Side-chain changes in a minibinder against a Terrisporobacter DUF1642 protein

A phenylalanine set in a loop beside two asparagines is the most distinctive residue of this site on a DUF1642 domain-containing protein from Terrisporobacter. Neighbouring strands add valine, isoleucine and a second phenylalanine. The binder is a helical protein of 72 residues. Nothing here is measured experimentally; all structures and binding effects are computational predictions.

Target sequence: MNKSDLKDGMVVTIRGGQQCILIERNLFKNNFTLNSTLFDYNEDLTHKKNKNNDIVKVFGIGKLKELWEREEVDWSKVPVGTKVKVSDDEIEWFNAYFIKKSSPITAFYVISAEGKLSDWSYCKLAEKPKEEVTFYDIDKEMHQYCYDHSEMCNRKCDTCGIKYILANYNLTRKDNK

Starting binder: MDKNFQAIVRYFRRAIKESDEEMLKYLIPLIQFLIEQKKNSPDANSPEGKEQISTFYQLLEEAKKRLKEVQS

The starting binder has no reliably modelled position on the target. Each step mutates the working design, the best binder so far, and is compared with it. All mutations are in the binder, and target residues are labelled as such.

The predicted binding call for p.Asn4Asp + p.Phe56Met is a gain. Asp4, in helix 1, lies against target Phe28, Thr33 and Leu34 and hydrogen-bonds to the backbone of that leucine. Met56, in helix 3, rests on target Phe32. A carboxylate suits an exposed backbone amide, and flexible methionine can fit around a ring, but there are no dependable earlier contacts for comparison, and neither mutation is tested alone. Both enter the working design.

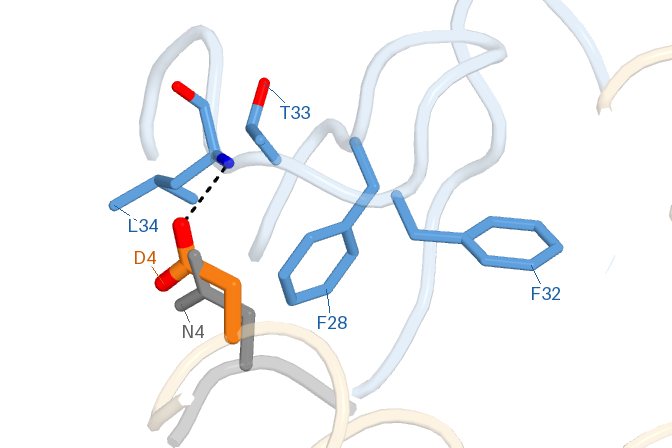
Close-up of p.Asn4Asp near target Phe28, Phe32, Thr33 and Leu34, with the old side chain gray, the new one orange and target residues blue. Dashes in these pictures mark polar contacts in a single prediction; the text goes by what most predictions agree on, which may be fewer bonds.

For p.Gln37Asn + p.Ser41Glu, predicted binding moves upward. Gln37 in helix 2 only leans on target Asn30, whereas the shorter Asn37 also hydrogen-bonds to it. In the following loop, Glu41 reaches target Asn30 and Asn31, where serine meets only Asn31. Better polar pairing plausibly outweighs the lost contact between binder Leu34 and target Phe32. Both mutations are kept.

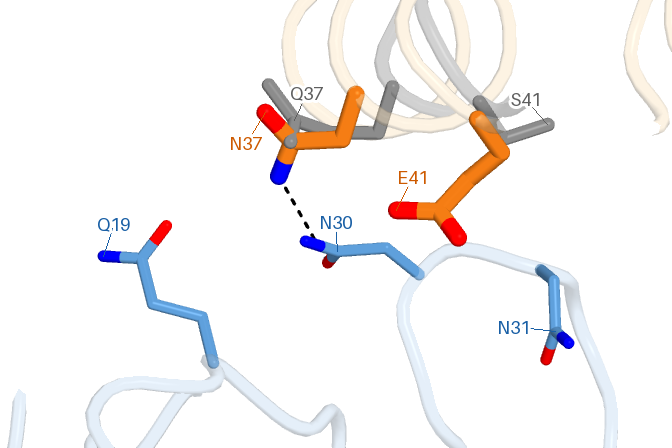
Close-up of p.Gln37Asn + p.Ser41Glu with target Gln19, Asn30 and Asn31.

With p.Phe33Tyr + p.Leu34Phe, the binder is predicted to bind far more weakly than the working design. In helix 2, Tyr33 retains target Val11 and gains a hydrogen bond to target Gln19, but loses the contact phenylalanine makes with target Leu64. Phe34 keeps target Ile21 and adds target Phe32. A hydroxyl or extra bulk may disturb the fit on this largely nonpolar surface. The pair is discarded.

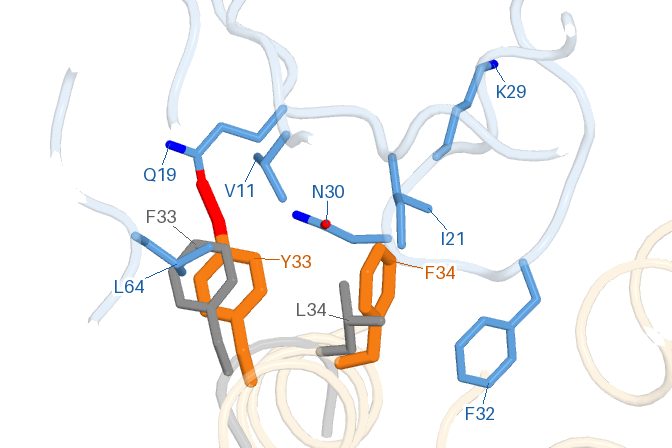
Close-up of p.Phe33Tyr + p.Leu34Phe with target Val11, Gln19, Ile21, Phe32 and Leu64.

The computed call for p.Tyr57Lys is essentially no change. Neither side chain at this helix 3 position has a lasting contact with the target, which probably explains the tolerance. Tyr57 stays.

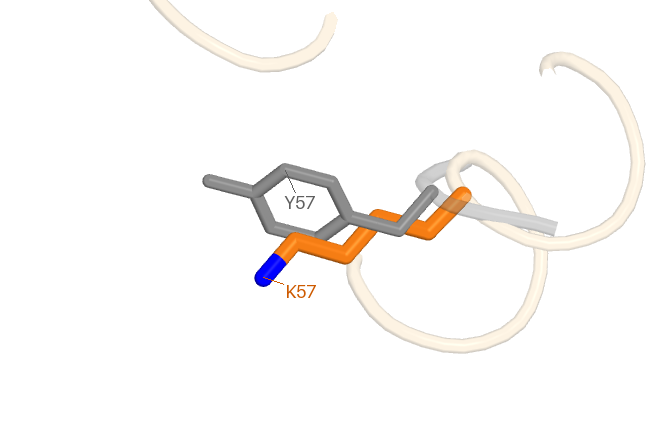
Close-up of p.Tyr57Lys, with no target residue near enough to be drawn.

Under p.Ala7Thr + p.Glu48Val, expected binding rises. Ala7 in helix 1 merely grazes target Ile23 and Phe28, while the larger Thr7 settles against the Phe28 ring. Position 48 in helix 3 has no persistent target contact as either residue. Better filling at position 7 is the visible change, though an indirect effect of Val48 cannot be excluded. Both are carried forward.

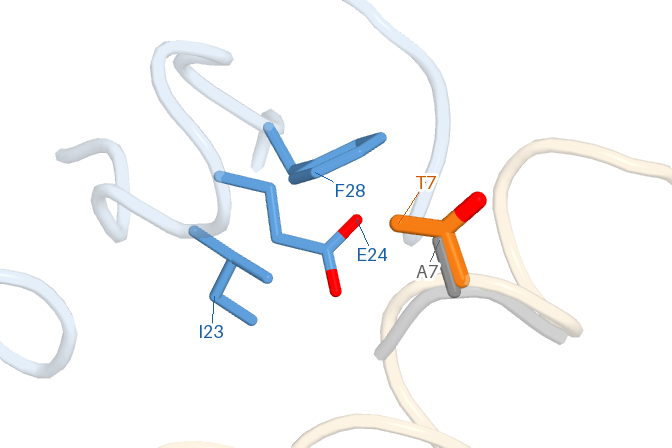
Close-up of p.Ala7Thr with target Ile23, Glu24 and Phe28.

The p.Lys38Arg binder is predicted to bind about as strongly as the working design. Both long, basic side chains extend from helix 2 along target Asn31 and Phe32. Arginine lacks the lysine's hydrogen bond to the target Asn31 backbone, suggesting that this bond is dispensable. Lys38 is retained.

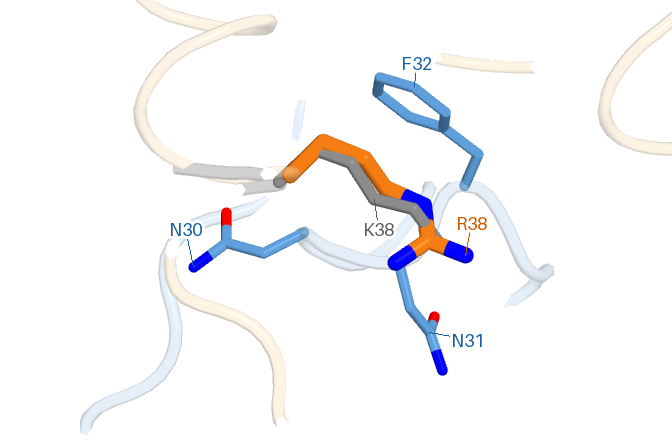
Close-up of p.Lys38Arg with target Asn30, Asn31 and Phe32.

The modelled call for p.Pro29Met + p.Leu30Pro is a loss. In helix 2, Met29 engages target Leu64, which proline only brushes. Pro30, however, trades the leucine's contacts with target Gly9 and Ile21 for one with target Ile61. Elsewhere, binder Phe12 gains target Ile23, and binder Arg10 loses its salt bridge to target Glu24. Moving the proline may reshape the helix and shift the interface. Neither mutation is adopted.

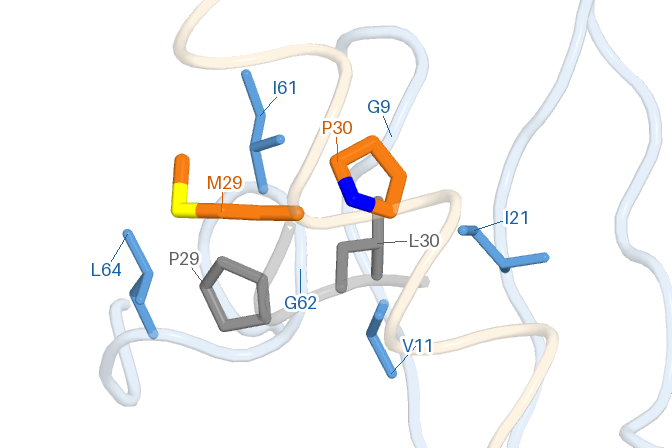
Close-up of p.Pro29Met + p.Leu30Pro with target Gly9, Ile21, Ile61 and Leu64.

For p.Phe5Tyr + p.Arg10Leu, both in helix 1, predicted binding falls steeply. Tyr5 sits on target Phe32 as phenylalanine does, but Leu10 cannot replace the arginine's salt bridge to target Glu24 and makes no stable contact. The missing charge pair is the likelier cause, although the added hydroxyl is not tested separately. The working design is unchanged.

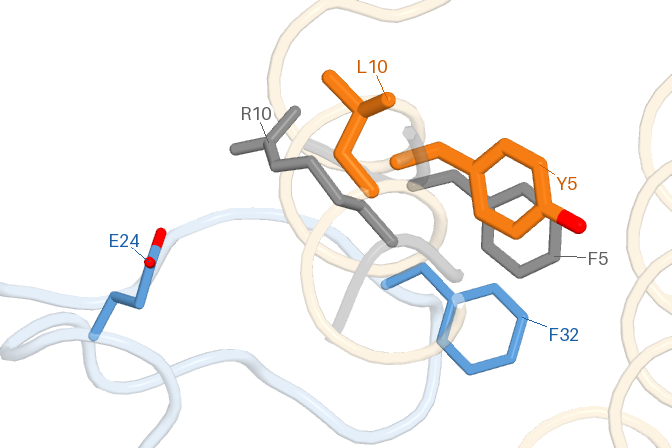
Close-up of p.Phe5Tyr + p.Arg10Leu with target Glu24 and Phe32.

A binder carrying p.Tyr11Ala + p.Glu41Asn is expected to bind much more weakly. The Tyr11 ring in helix 1 covers target Asp8, Gly9 and Ile23, whereas alanine scarcely reaches target Ile23 and Glu24. Asn41 keeps target Asn31 but loses Asn30. Both side chains shrink, and the lost coverage probably accounts for the drop. Both are rejected.

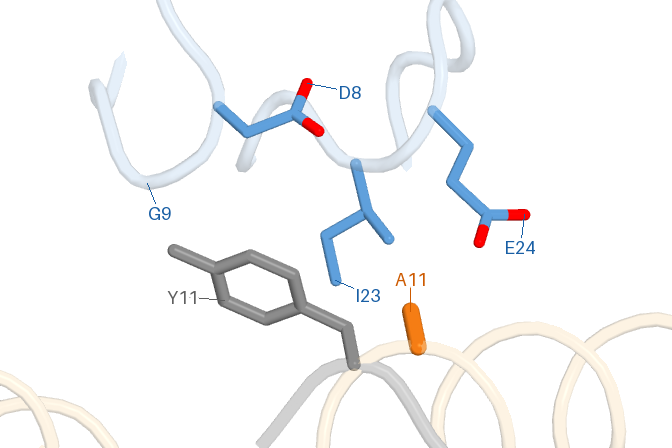
Close-up of p.Tyr11Ala with target Asp8, Gly9, Ile23 and Glu24.

The predicted call for p.Asp4Trp + p.Gln52Thr is a large loss. Trp4 still meets target Phe28 and Leu34, but gives up target Thr33 and the backbone hydrogen bond. Position 52 in helix 3 touches target Phe32 either way. Three other interactions disappear: binder Thr7 with target Phe28, the salt bridge of binder Arg10, and the hydrogen bond of binder Lys38. This spread suggests that the bulky indole displaces the binder. The pair is dropped.

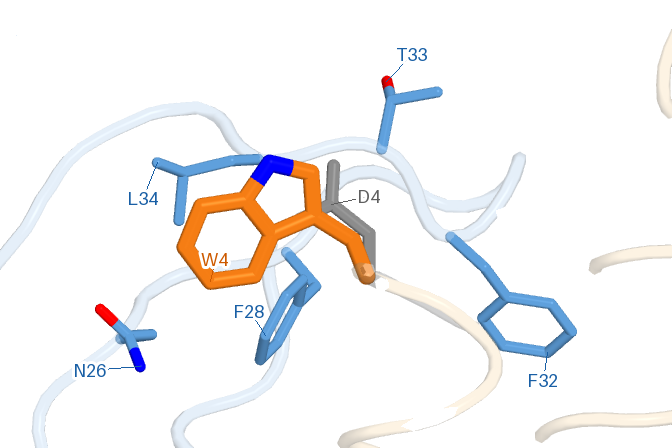
Close-up of p.Asp4Trp with target Phe28, Phe32, Thr33 and Leu34.

With p.Arg10Glu + p.Phe12Tyr, computed binding declines sharply. Glu10 loses the salt bridge and puts a like charge near target Glu24. Phe12, also in helix 1, rests on target Ile21, but tyrosine only skims target Ile21 and Ile23. Either mutation could contribute, though the result agrees with the earlier removal of Arg10. Neither is kept.

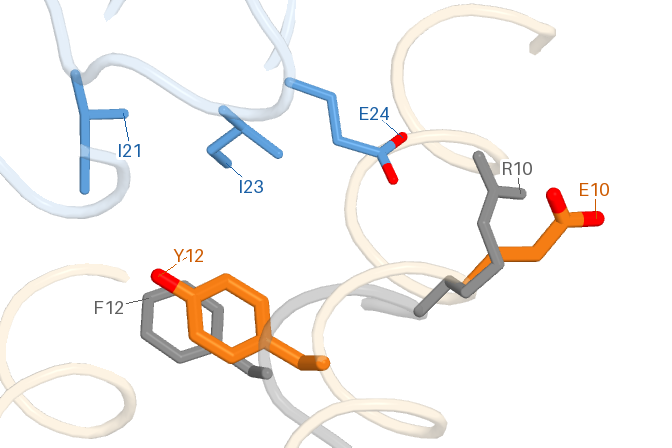
Close-up of p.Arg10Glu + p.Phe12Tyr with target Ile21, Ile23 and Glu24.

The p.Asp4Gln + p.Glu41Gln binder is predicted to bind more weakly than the working design. Gln4 preserves the aspartate's contacts and backbone hydrogen bond, and Gln41 still meets target Asn30 and Asn31, so the contacts do not explain the result. The removal of two negative charges may matter. Asp4 and Glu41 remain.

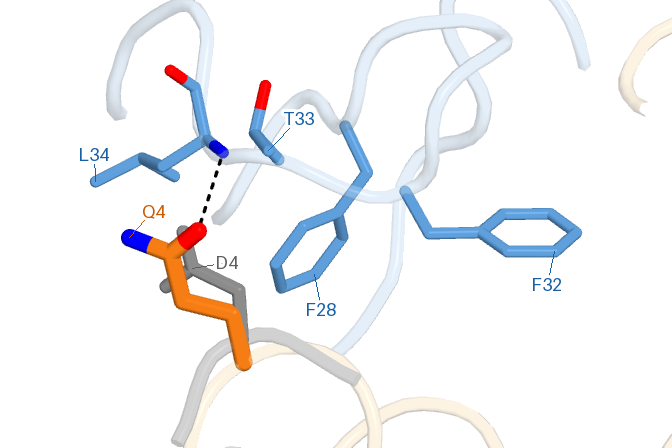
Close-up of p.Asp4Gln with target Phe28, Phe32, Thr33 and Leu34.

The modelled call for p.Pro29Val is a gain. Valine turns the proline's glancing contact with target Leu64 into proper nonpolar packing and restores a backbone amide to helix 2, either of which may help. Methionine also reaches this leucine, so the earlier predicted loss may stem from the accompanying Pro30. Val29 joins the working design.

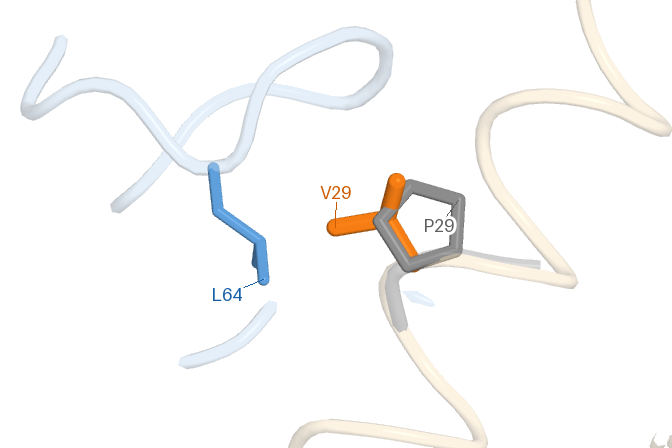
Close-up of p.Pro29Val with target Leu64.

For p.Lys38Arg + p.Gln52Asn, predicted binding stays roughly level. Arg38 again keeps the packing without the hydrogen bond, and Asn52 touches target Phe32 as glutamine does. Binder Leu34 gains target Phe32 while binder Phe12 loses target Ile21, changes that may offset each other. The pair is not adopted.

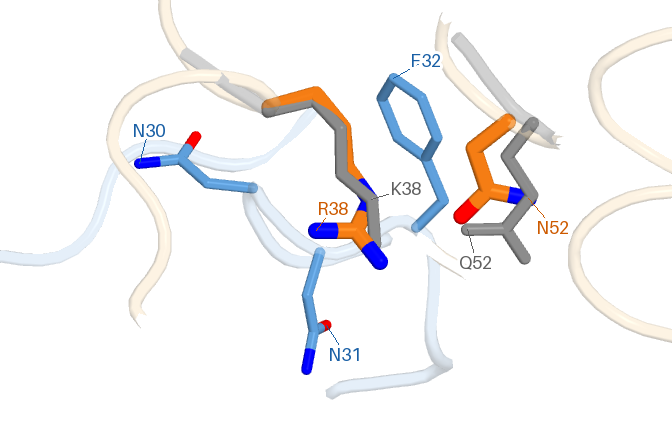
Close-up of p.Lys38Arg + p.Gln52Asn with target Asn30, Asn31 and Phe32.

With p.Thr7Lys, the binder is expected to bind about as well as the working design. Lysine lies on target Phe28 as threonine does, presumably through its methylene groups, so the position seems to need some carbon bulk more than a particular end group. Thr7 stays.

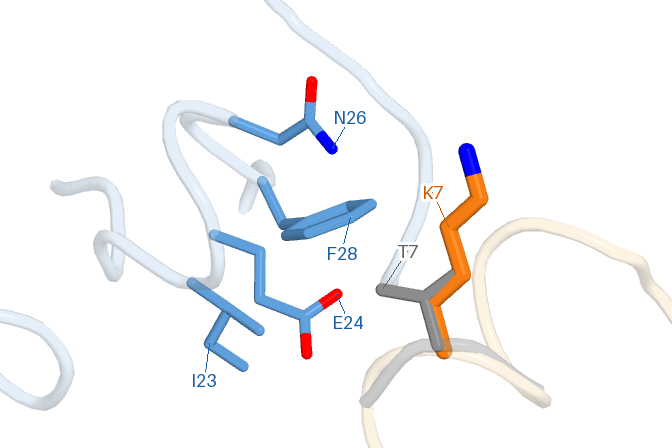
Close-up of p.Thr7Lys with target Ile23, Glu24, Asn26 and Phe28.

The best design overall carries p.Asn4Asp + p.Ala7Thr + p.Pro29Val + p.Gln37Asn + p.Ser41Glu + p.Glu48Val + p.Phe56Met. Its interface is confidently modelled, and its predicted binding is far better than that of the starting binder.

Final binder: MDKDFQTIVRYFRRAIKESDEEMLKYLIVLIQFLIENKKNEPDANSPVGKEQISTMYQLLEEAKKRLKEVQS

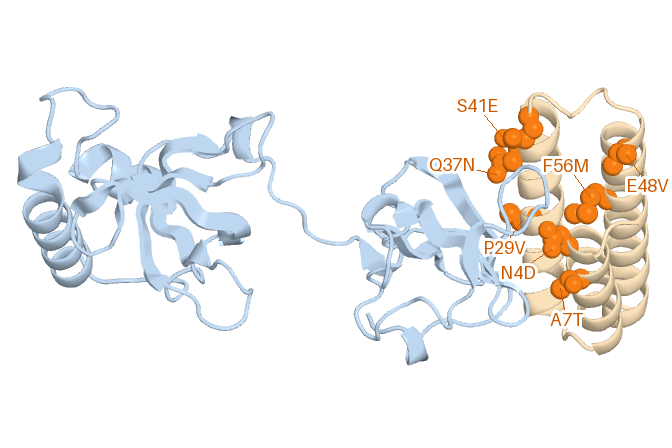
The final complex, with the target pale blue, the binder pale orange and side chains that differ from the start as orange spheres.

The predictions favor a nonpolar centre with matched polar edges. Target Phe32 is surrounded by binder Phe5, Ile8, Lys38, Gln52 and Met56, while target Phe28 takes Ile8 and threonine or lysine at binder position 7. Binder Tyr11, Phe12, Leu30, Phe33 and Leu34 cover the strand surface around target Val11, Ile21 and Ile23. Binder Met23, Tyr26 and Val29 meet the target loop from Ile61 to Leu64. At the edges, the models favor Asp4 against the target Leu34 backbone, Arg10 and Arg14 paired with target Glu24, and Asn37 and Glu41 beside the target's loop asparagines.

The predictions argue against removing the positive charge at binder position 10, a bulky ring at 4, neutralizing 4 and 41 together, alanine at 11, proline at 29 or 30, and added hydroxyls or bulk at 12, 33 and 34. Most of these cautions come from paired mutations, so their individual costs remain uncertain.